The target is a DUF1840 domain-containing protein from Burkholderiales. The site is formed mostly by strands and loops, and it combines a small hydrophobic patch with several charged side chains.

Target sequence: MLYRFKSQASADVVMLEPSARHLLEIIGKRPGAPGVITVDQMPAAISALEAAVASEAKMANHGNHDAHAVEDHDARAEQEHVSLHQRVTPLLHMLKESHGEGKDIVWGT

Starting binder, a nanobody: QLQLVESGGGLVQAGGSMRLSCAASRNIESDDVGWHRQAPGKQRELVAKIIVEYTSYADSVKGRFTISRDNTKNTVYLQMNSLKVEDTAVYYCAAYDYEVKRTYWGQGTQVTVSS

Here is the predicted structure of the unmutated complex.
């Protein structure tokens, strides 16, 4: 299933439901419809997403875990490793544009 | 194709109360719904807004006006208390439809506050 985030300030941002749930959880919003990020909430939402990206990058640099040689022949698994930074970027741009123009972001409409 | 019909305006003495209604032709829970007003010789201004569970107010009406929605009646209300002569205006209901990306306006209702 797809989530579609809408704002008067920008084009829609579309993402898969698992990714949307993850980003909304980072922002402190309940997944589900209908929902809104108000203009007043956008600075905190931006900060939360940026902090989560920075935290993921820090863990990747210090992880001594095993990226050990697990051969995976499934191209699907490779797509599932898209970084949080890459997943956040479209919504983060929408948040910054929407905050700058004083327009809410909605989904499930 | 969204239709909005305002009602409840009229004449009221300063310090009084009045409730405006905005009846919509469909469910508007997901729309950005607001009350605007335009006093003679002034620009139209947003007074109160509701979207999903969130409300906001212009500073000039904060604490005196309350916006609310009844989804079973597809109706948004503006409760106006402690009315002042400065609140005299035509009040308009507006809704932004995120699907068609259009704002729909009602015809307006006159509110006149006498001293």

All structures and outcomes here are model predictions, and none has been measured. Residues are numbered sequentially along each chain, not by an antibody scheme. Each step mutates the best design so far, the parent, and is compared with it.

Initially, the binder's CDR2 loop lies against target Pro34, Val36 and Val106, and CDR1 reaches target Thr109. Binder Lys49, Glu99 and Lys101 form salt bridges with target Asp104, Lys6 and Asp12, respectively.

The first step mutates isoleucine 51 to tryptophan in CDR2, and predicted affinity improves. The large ring keeps target Val106 but leaves Val36 for Pro34, Gly35 and Thr109. The binder shifts, letting its Tyr54 hydrogen-bond to the target Pro34 backbone and separating its Asp32 from the like charge of target Asp104. Broader packing and less repulsion may both help. Trp51 is carried forward.

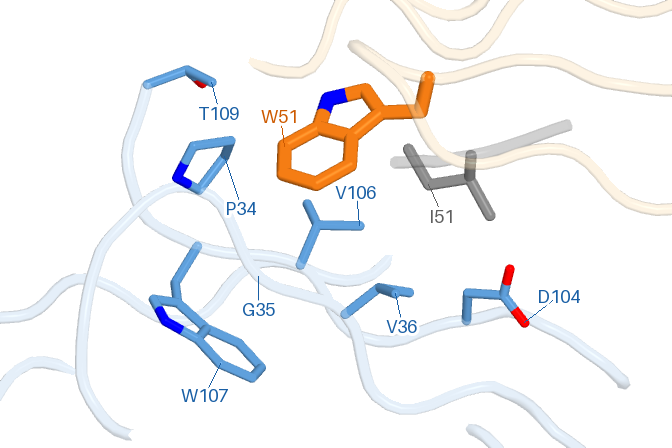
Isoleucine 51 (gray, the old side chain) to tryptophan (orange, the new), with target residues in blue, including Pro34, Val36 and Val106. These views use one predicted model apiece and draw its polar contacts as dashes; the text goes by what most predictions agree on, which may be fewer bonds.

Modeling suggests that, upon mutation of tryptophan 51 to isoleucine, tyrosine 98 to phenylalanine and glutamate 99 to alanine, the binder loses affinity. The earlier contacts around position 51 return. In CDR3, Phe98 preserves the tyrosine's packing, but Ala99 cannot form the salt bridge to target Lys6. The reversion alone could account for a loss, so the cost of the others is unclear. The parent stays.

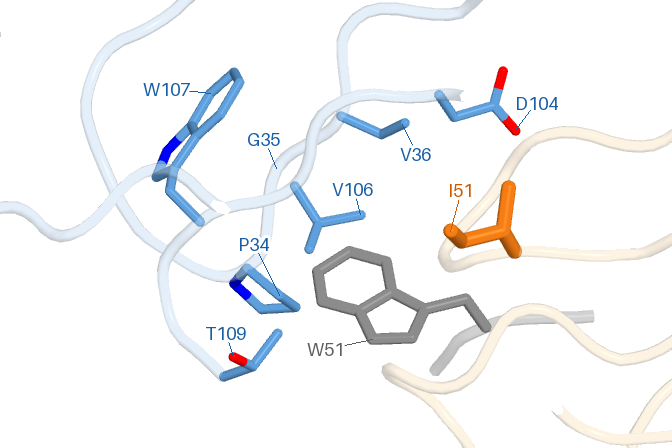
Tryptophan 51 to isoleucine, with target Pro34, Val36 and Val106.

The binder is next altered from aspartate 32 to asparagine, tyrosine 98 to phenylalanine and glutamate 99 to glutamine. Its predicted grip is greatly loosened, and it cannot be placed reliably on the target. In the parent, Asp32 only grazes target Gln8, while Tyr98 and Glu99 both engage target Lys6. Neutralizing Glu99 is a plausible cause, though it is not isolated. None of these mutations is kept.

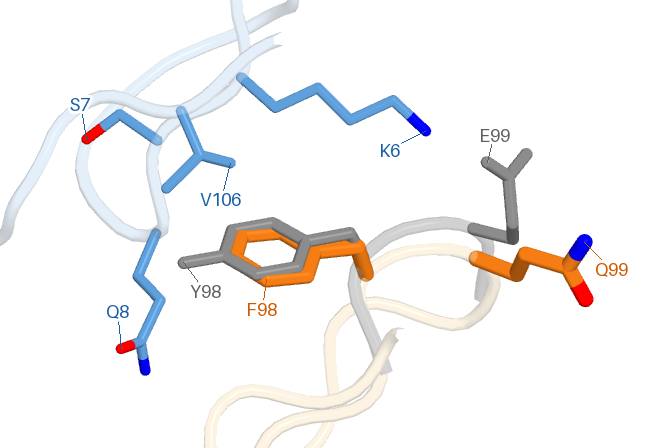
Tyrosine 98 to phenylalanine and glutamate 99 to glutamine, with target Lys6, Ser7 and Val106.

If serine 30 is mutated to tyrosine in CDR1, binding is expected to fall sharply. The serine just brushes target Thr109, and the variant has no dependable pose to explain the loss. A bulky ring may fit poorly here while binder Trp51 also lies against that threonine. The parent stands.

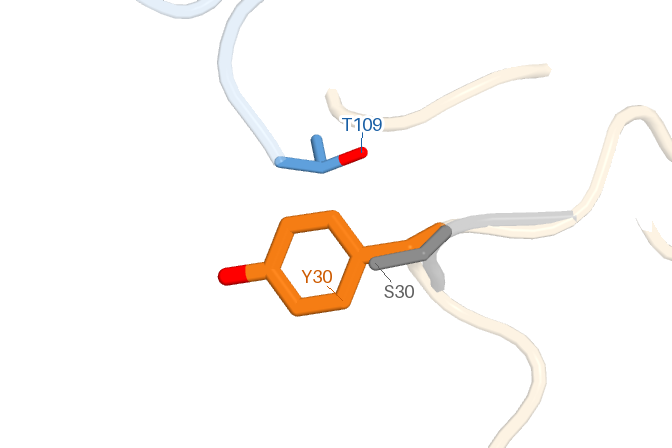
Serine 30 to tyrosine, overlaid on the parent's pose, with target Thr109.

After mutation of serine 30 to aspartate, valine 52 to phenylalanine and serine 56 to histidine, predicted affinity is much reduced. In the parent's CDR2, Val52 rests on target Pro34 and Ser56 makes no lasting contact. The variant's placement is uncertain, so the loss cannot be traced to one mutation, and all are dropped.

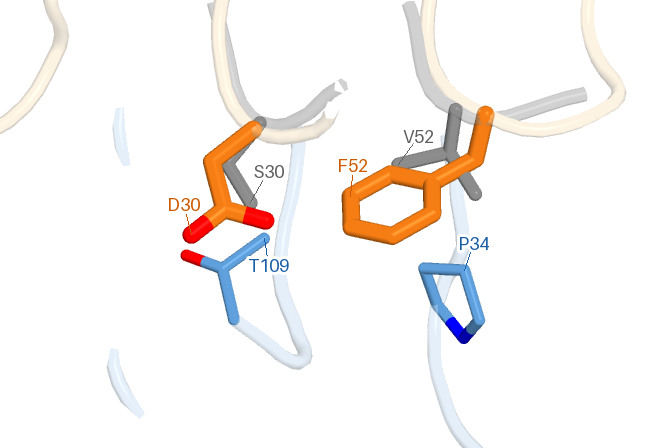
Valine 52 to phenylalanine and serine 30 to aspartate, with target Pro34 and Thr109.

Modeling suggests that mutating serine 30 to aspartate, glutamate 99 to aspartate and valine 100 to proline costs much of the affinity. No reliable pose emerges. The shorter Asp99 may struggle to reach target Lys6, proline may distort CDR3, and Asp30 adds a charge near target Thr109. The parent is retained.

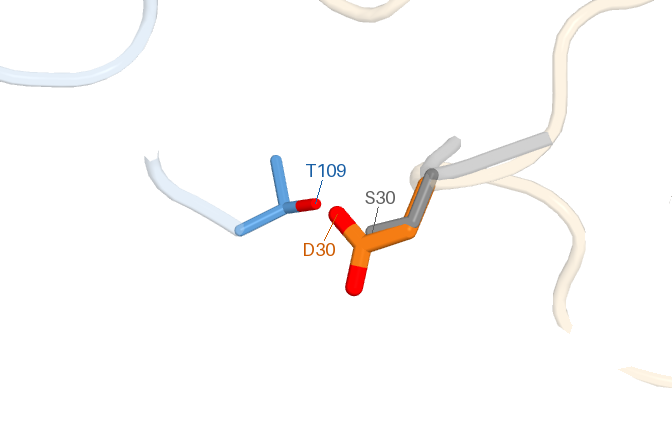
Serine 30 to aspartate, overlaid on the parent's pose, with target Thr109.

The next step changes lysine 49 to phenylalanine, valine 52 to phenylalanine and tyrosine 98 to methionine. The computed grip is far looser, and the binding position is unresolved. Phe49 cannot pair with target Asp104, and Met98 lacks the ring that lies against target Lys6, Ser7 and Val106. Either could matter, and the variant is set aside.

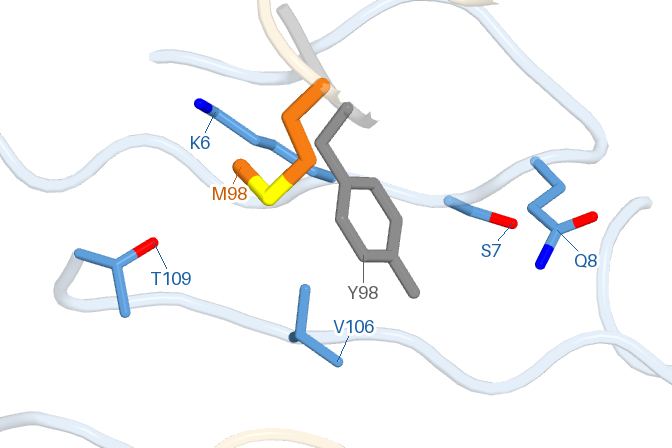
Tyrosine 98 to methionine, overlaid on the parent's pose, with target Lys6, Ser7 and Val106.

If tryptophan 51 is mutated to leucine, predicted binding goes up. Leucine trades target Pro34, Gly35 and Thr109 for Val36 and Asp104, while keeping Val106. The pose shifts, returning binder Val52 to target Val36 and binder Ser30 to target Thr109. A better fit between the target valines may outweigh the lost backbone hydrogen bond and the renewed approach of the two aspartates. This variant becomes the parent.

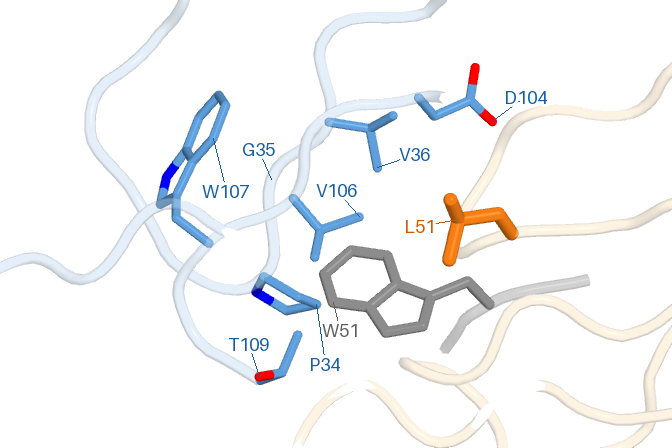
Tryptophan 51 to leucine, with target Pro34, Val36, Asp104 and Val106.

After mutation of lysine 49 to histidine in CDR2, predicted affinity is greatly reduced, and no trustworthy pose remains. Histidine is shorter and mostly uncharged, so it probably cannot replace the salt bridge to target Asp104. Lys49 stays.

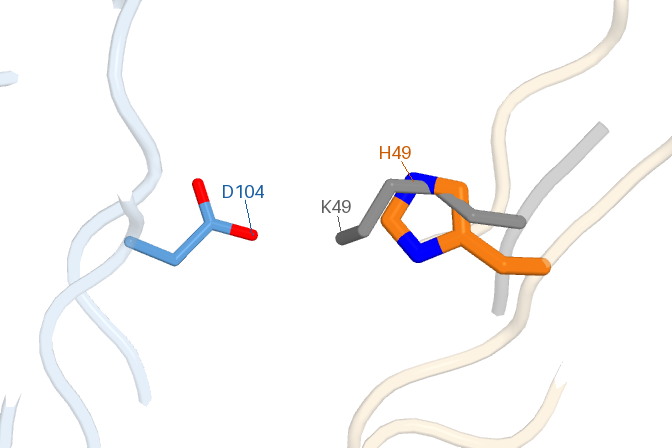
Lysine 49 to histidine, with target Asp104.

Modeling suggests that, upon mutation of tyrosine 96 to tryptophan in CDR3, the binder loses a great deal of affinity. Both rings lie against target Gln8, and binder Tyr98 even gains target Ser7, so the contacts do not explain the result. Tyr96 is kept.

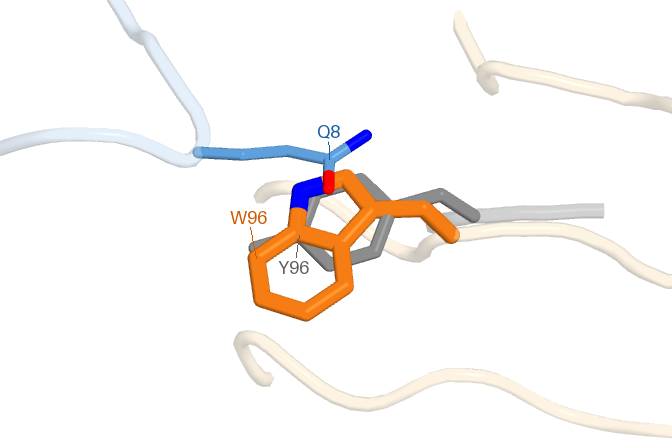
Tyrosine 96 to tryptophan, with target Gln8.

The binder is then altered by serine 30 to aspartate alone, and its predicted grip is markedly loosened. Both residues touch target Thr109. That threonine ends the modeled chain, so its terminal carboxylate may repel the new acid, although the contacts do not establish this. The mutation is dropped.

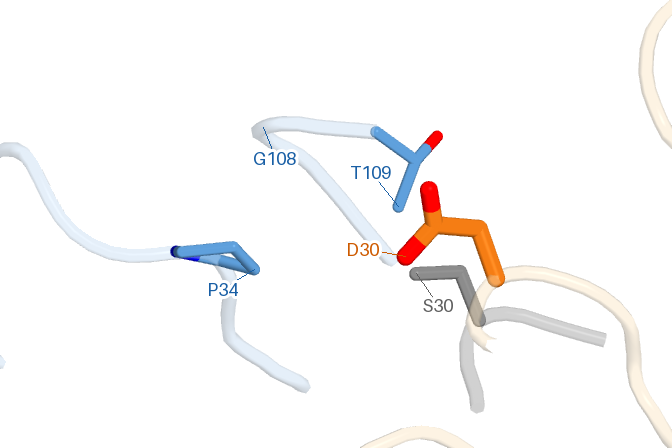
Serine 30 to aspartate, with target Pro34, Gly108 and Thr109.

If leucine 51 is mutated to valine, computed binding goes down steeply. The shorter side chain scarcely reaches target Val36, Asp104 and Val106. Binder Val52 moves off target Val36 toward Gly35 and Val106, and binder Tyr54 loses its hydrogen bond to target Lys29. Valine appears too small to fill this space, and the parent stays.

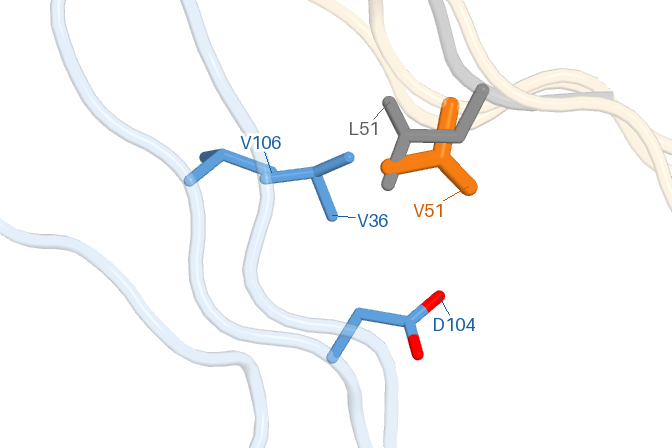
Leucine 51 to valine, with target Val36, Asp104 and Val106.

After mutation of tyrosine 54 to tryptophan in CDR2, predicted affinity is far lower. Tryptophan keeps target Val36 and Thr38 and adds Gln41, but gives up the hydrogen bond to target Lys29. Extra ring surface seems a poor substitute for tyrosine's shape and hydrogen bonding. Tyr54 is retained.

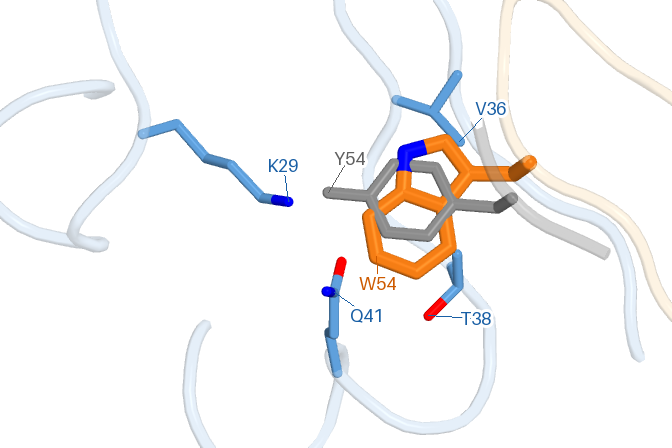
Tyrosine 54 to tryptophan, with target Lys29, Val36, Thr38 and Gln41.

Modeling suggests that, upon mutation of serine 30 to tyrosine, leucine 51 to isoleucine and valine 52 to phenylalanine, the binder gains affinity. Tyr30 adds target Pro34 to its contact with Thr109, Phe52 covers target Gly35 as well as Pro34 and Val36, and Ile51 holds only target Val36. Binder Tyr54 exchanges target Lys29 for Gln41.

The new rings may pack favorably around the target proline, but no single mutation can be credited. Both appear in poorly ranked variants carrying Trp51, which suggests that their value depends on their neighbors. All three mutations are carried forward.

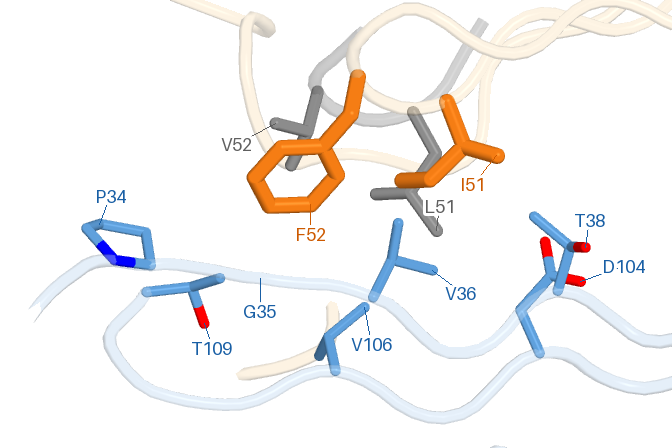
Valine 52 to phenylalanine and leucine 51 to isoleucine, with target Pro34, Gly35, Val36 and Val106.

The binder is next altered from tyrosine 54 to asparagine, and its predicted grip is greatly loosened. Asparagine still touches target Thr38 but loses Val36 and Gln41, including the hydrogen bond to the latter. Together with the tryptophan result, this suggests a need for both a ring and a well-placed polar tip. The parent stands.

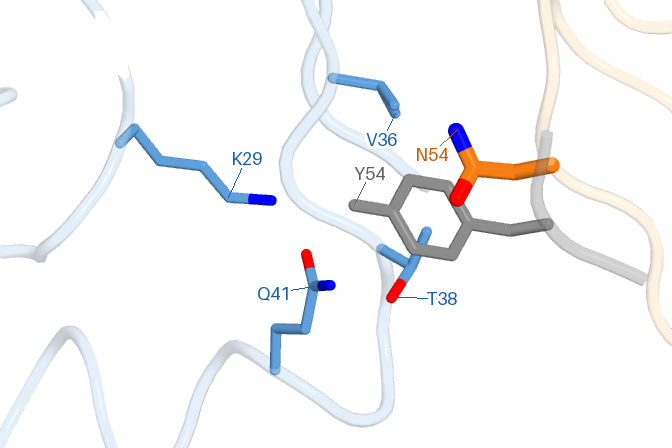
Tyrosine 54 to asparagine, with target Lys29, Val36, Thr38 and Gln41.

If aspartate 32 is mutated to lysine in CDR1, binding is expected to go down. The mutation removes an acid beside target Asp104 and adds a hydrogen bond to target Gln8, but places a positive charge near target Lys103. Binder Ile51 also slips off target Val36, and binder Tyr54 no longer packs against target Gln41. One repulsion seems to replace another while CDR2 is disturbed, and Asp32 stays.

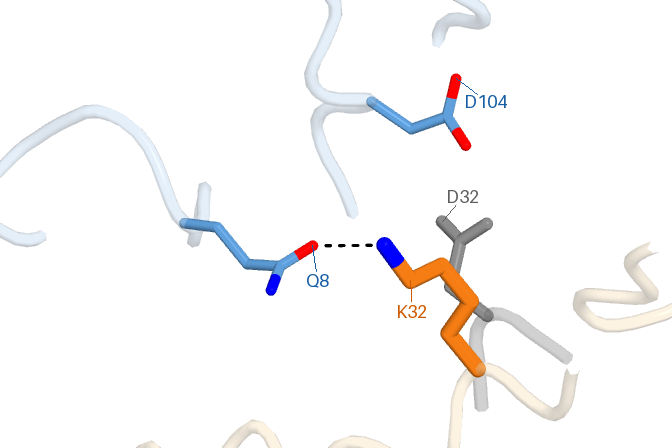
Aspartate 32 to lysine, with target Gln8 and Asp104.

After mutation of tyrosine 30 to glutamine, predicted affinity is reduced. Glutamine keeps target Thr109 but loses Pro34, which supports a contribution from the ring lying against the proline in this parent. Tyr30 is kept.

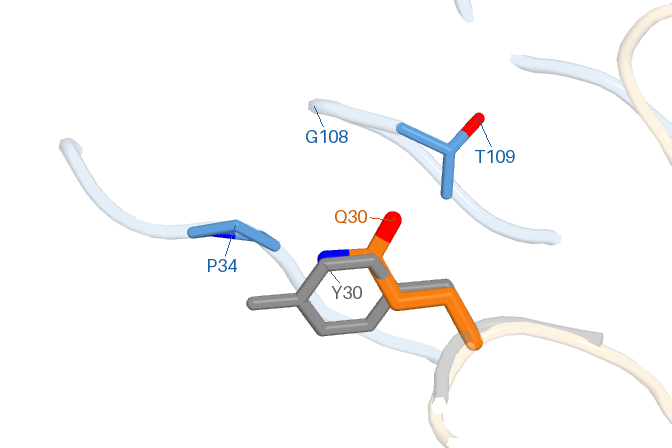
Tyrosine 30 to glutamine, with target Pro34, Gly108 and Thr109.

The best design overall differs from the start by serine 30 to tyrosine and valine 52 to phenylalanine, position 51 having returned to isoleucine. It is predicted to bind far better than the start, and its interface is modeled with confidence.

Final sequence: QLQLVESGGGLVQAGGSMRLSCAASRNIEYDDVGWHRQAPGKQRELVAKIIFEYTSYADSVKGRFTISRDNTKNTVYLQMNSLKVEDTAVYYCAAYDYEVKRTYWGQGTQVTVSS

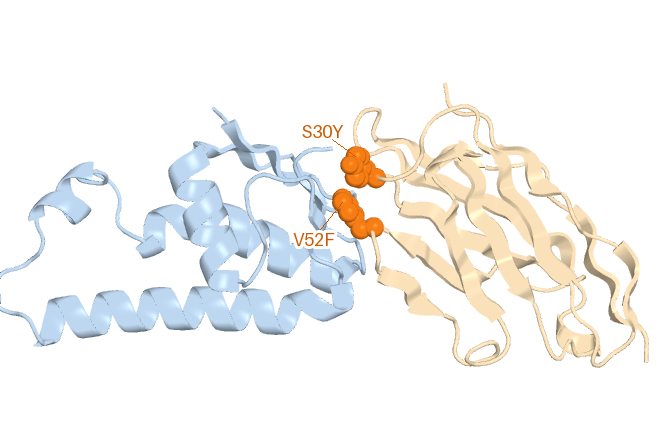
The final complex, with the target in pale blue, the binder in pale orange and side chains that differ from the start as orange spheres.

The predictions favor a binder that covers target Pro34, Gly35 and Val36 with hydrophobic and aromatic side chains. Tyr30 and Phe52 do so alongside Ile51, while leucine is the best residue tried at 51 alongside Ser30 and Val52. Tyrosine is preferred at binder positions 54 and 96, and lysine at 49, opposite target Asp104. Binder Tyr98, Glu99 and Lys101 complete the interface with packing and salt bridges, though none is tested alone. The predictions disfavor aspartate at 30, lysine at 32, histidine at 49, short side chains at 51 or 54, tryptophan at 54 or 96, and Tyr30 combined with Trp51.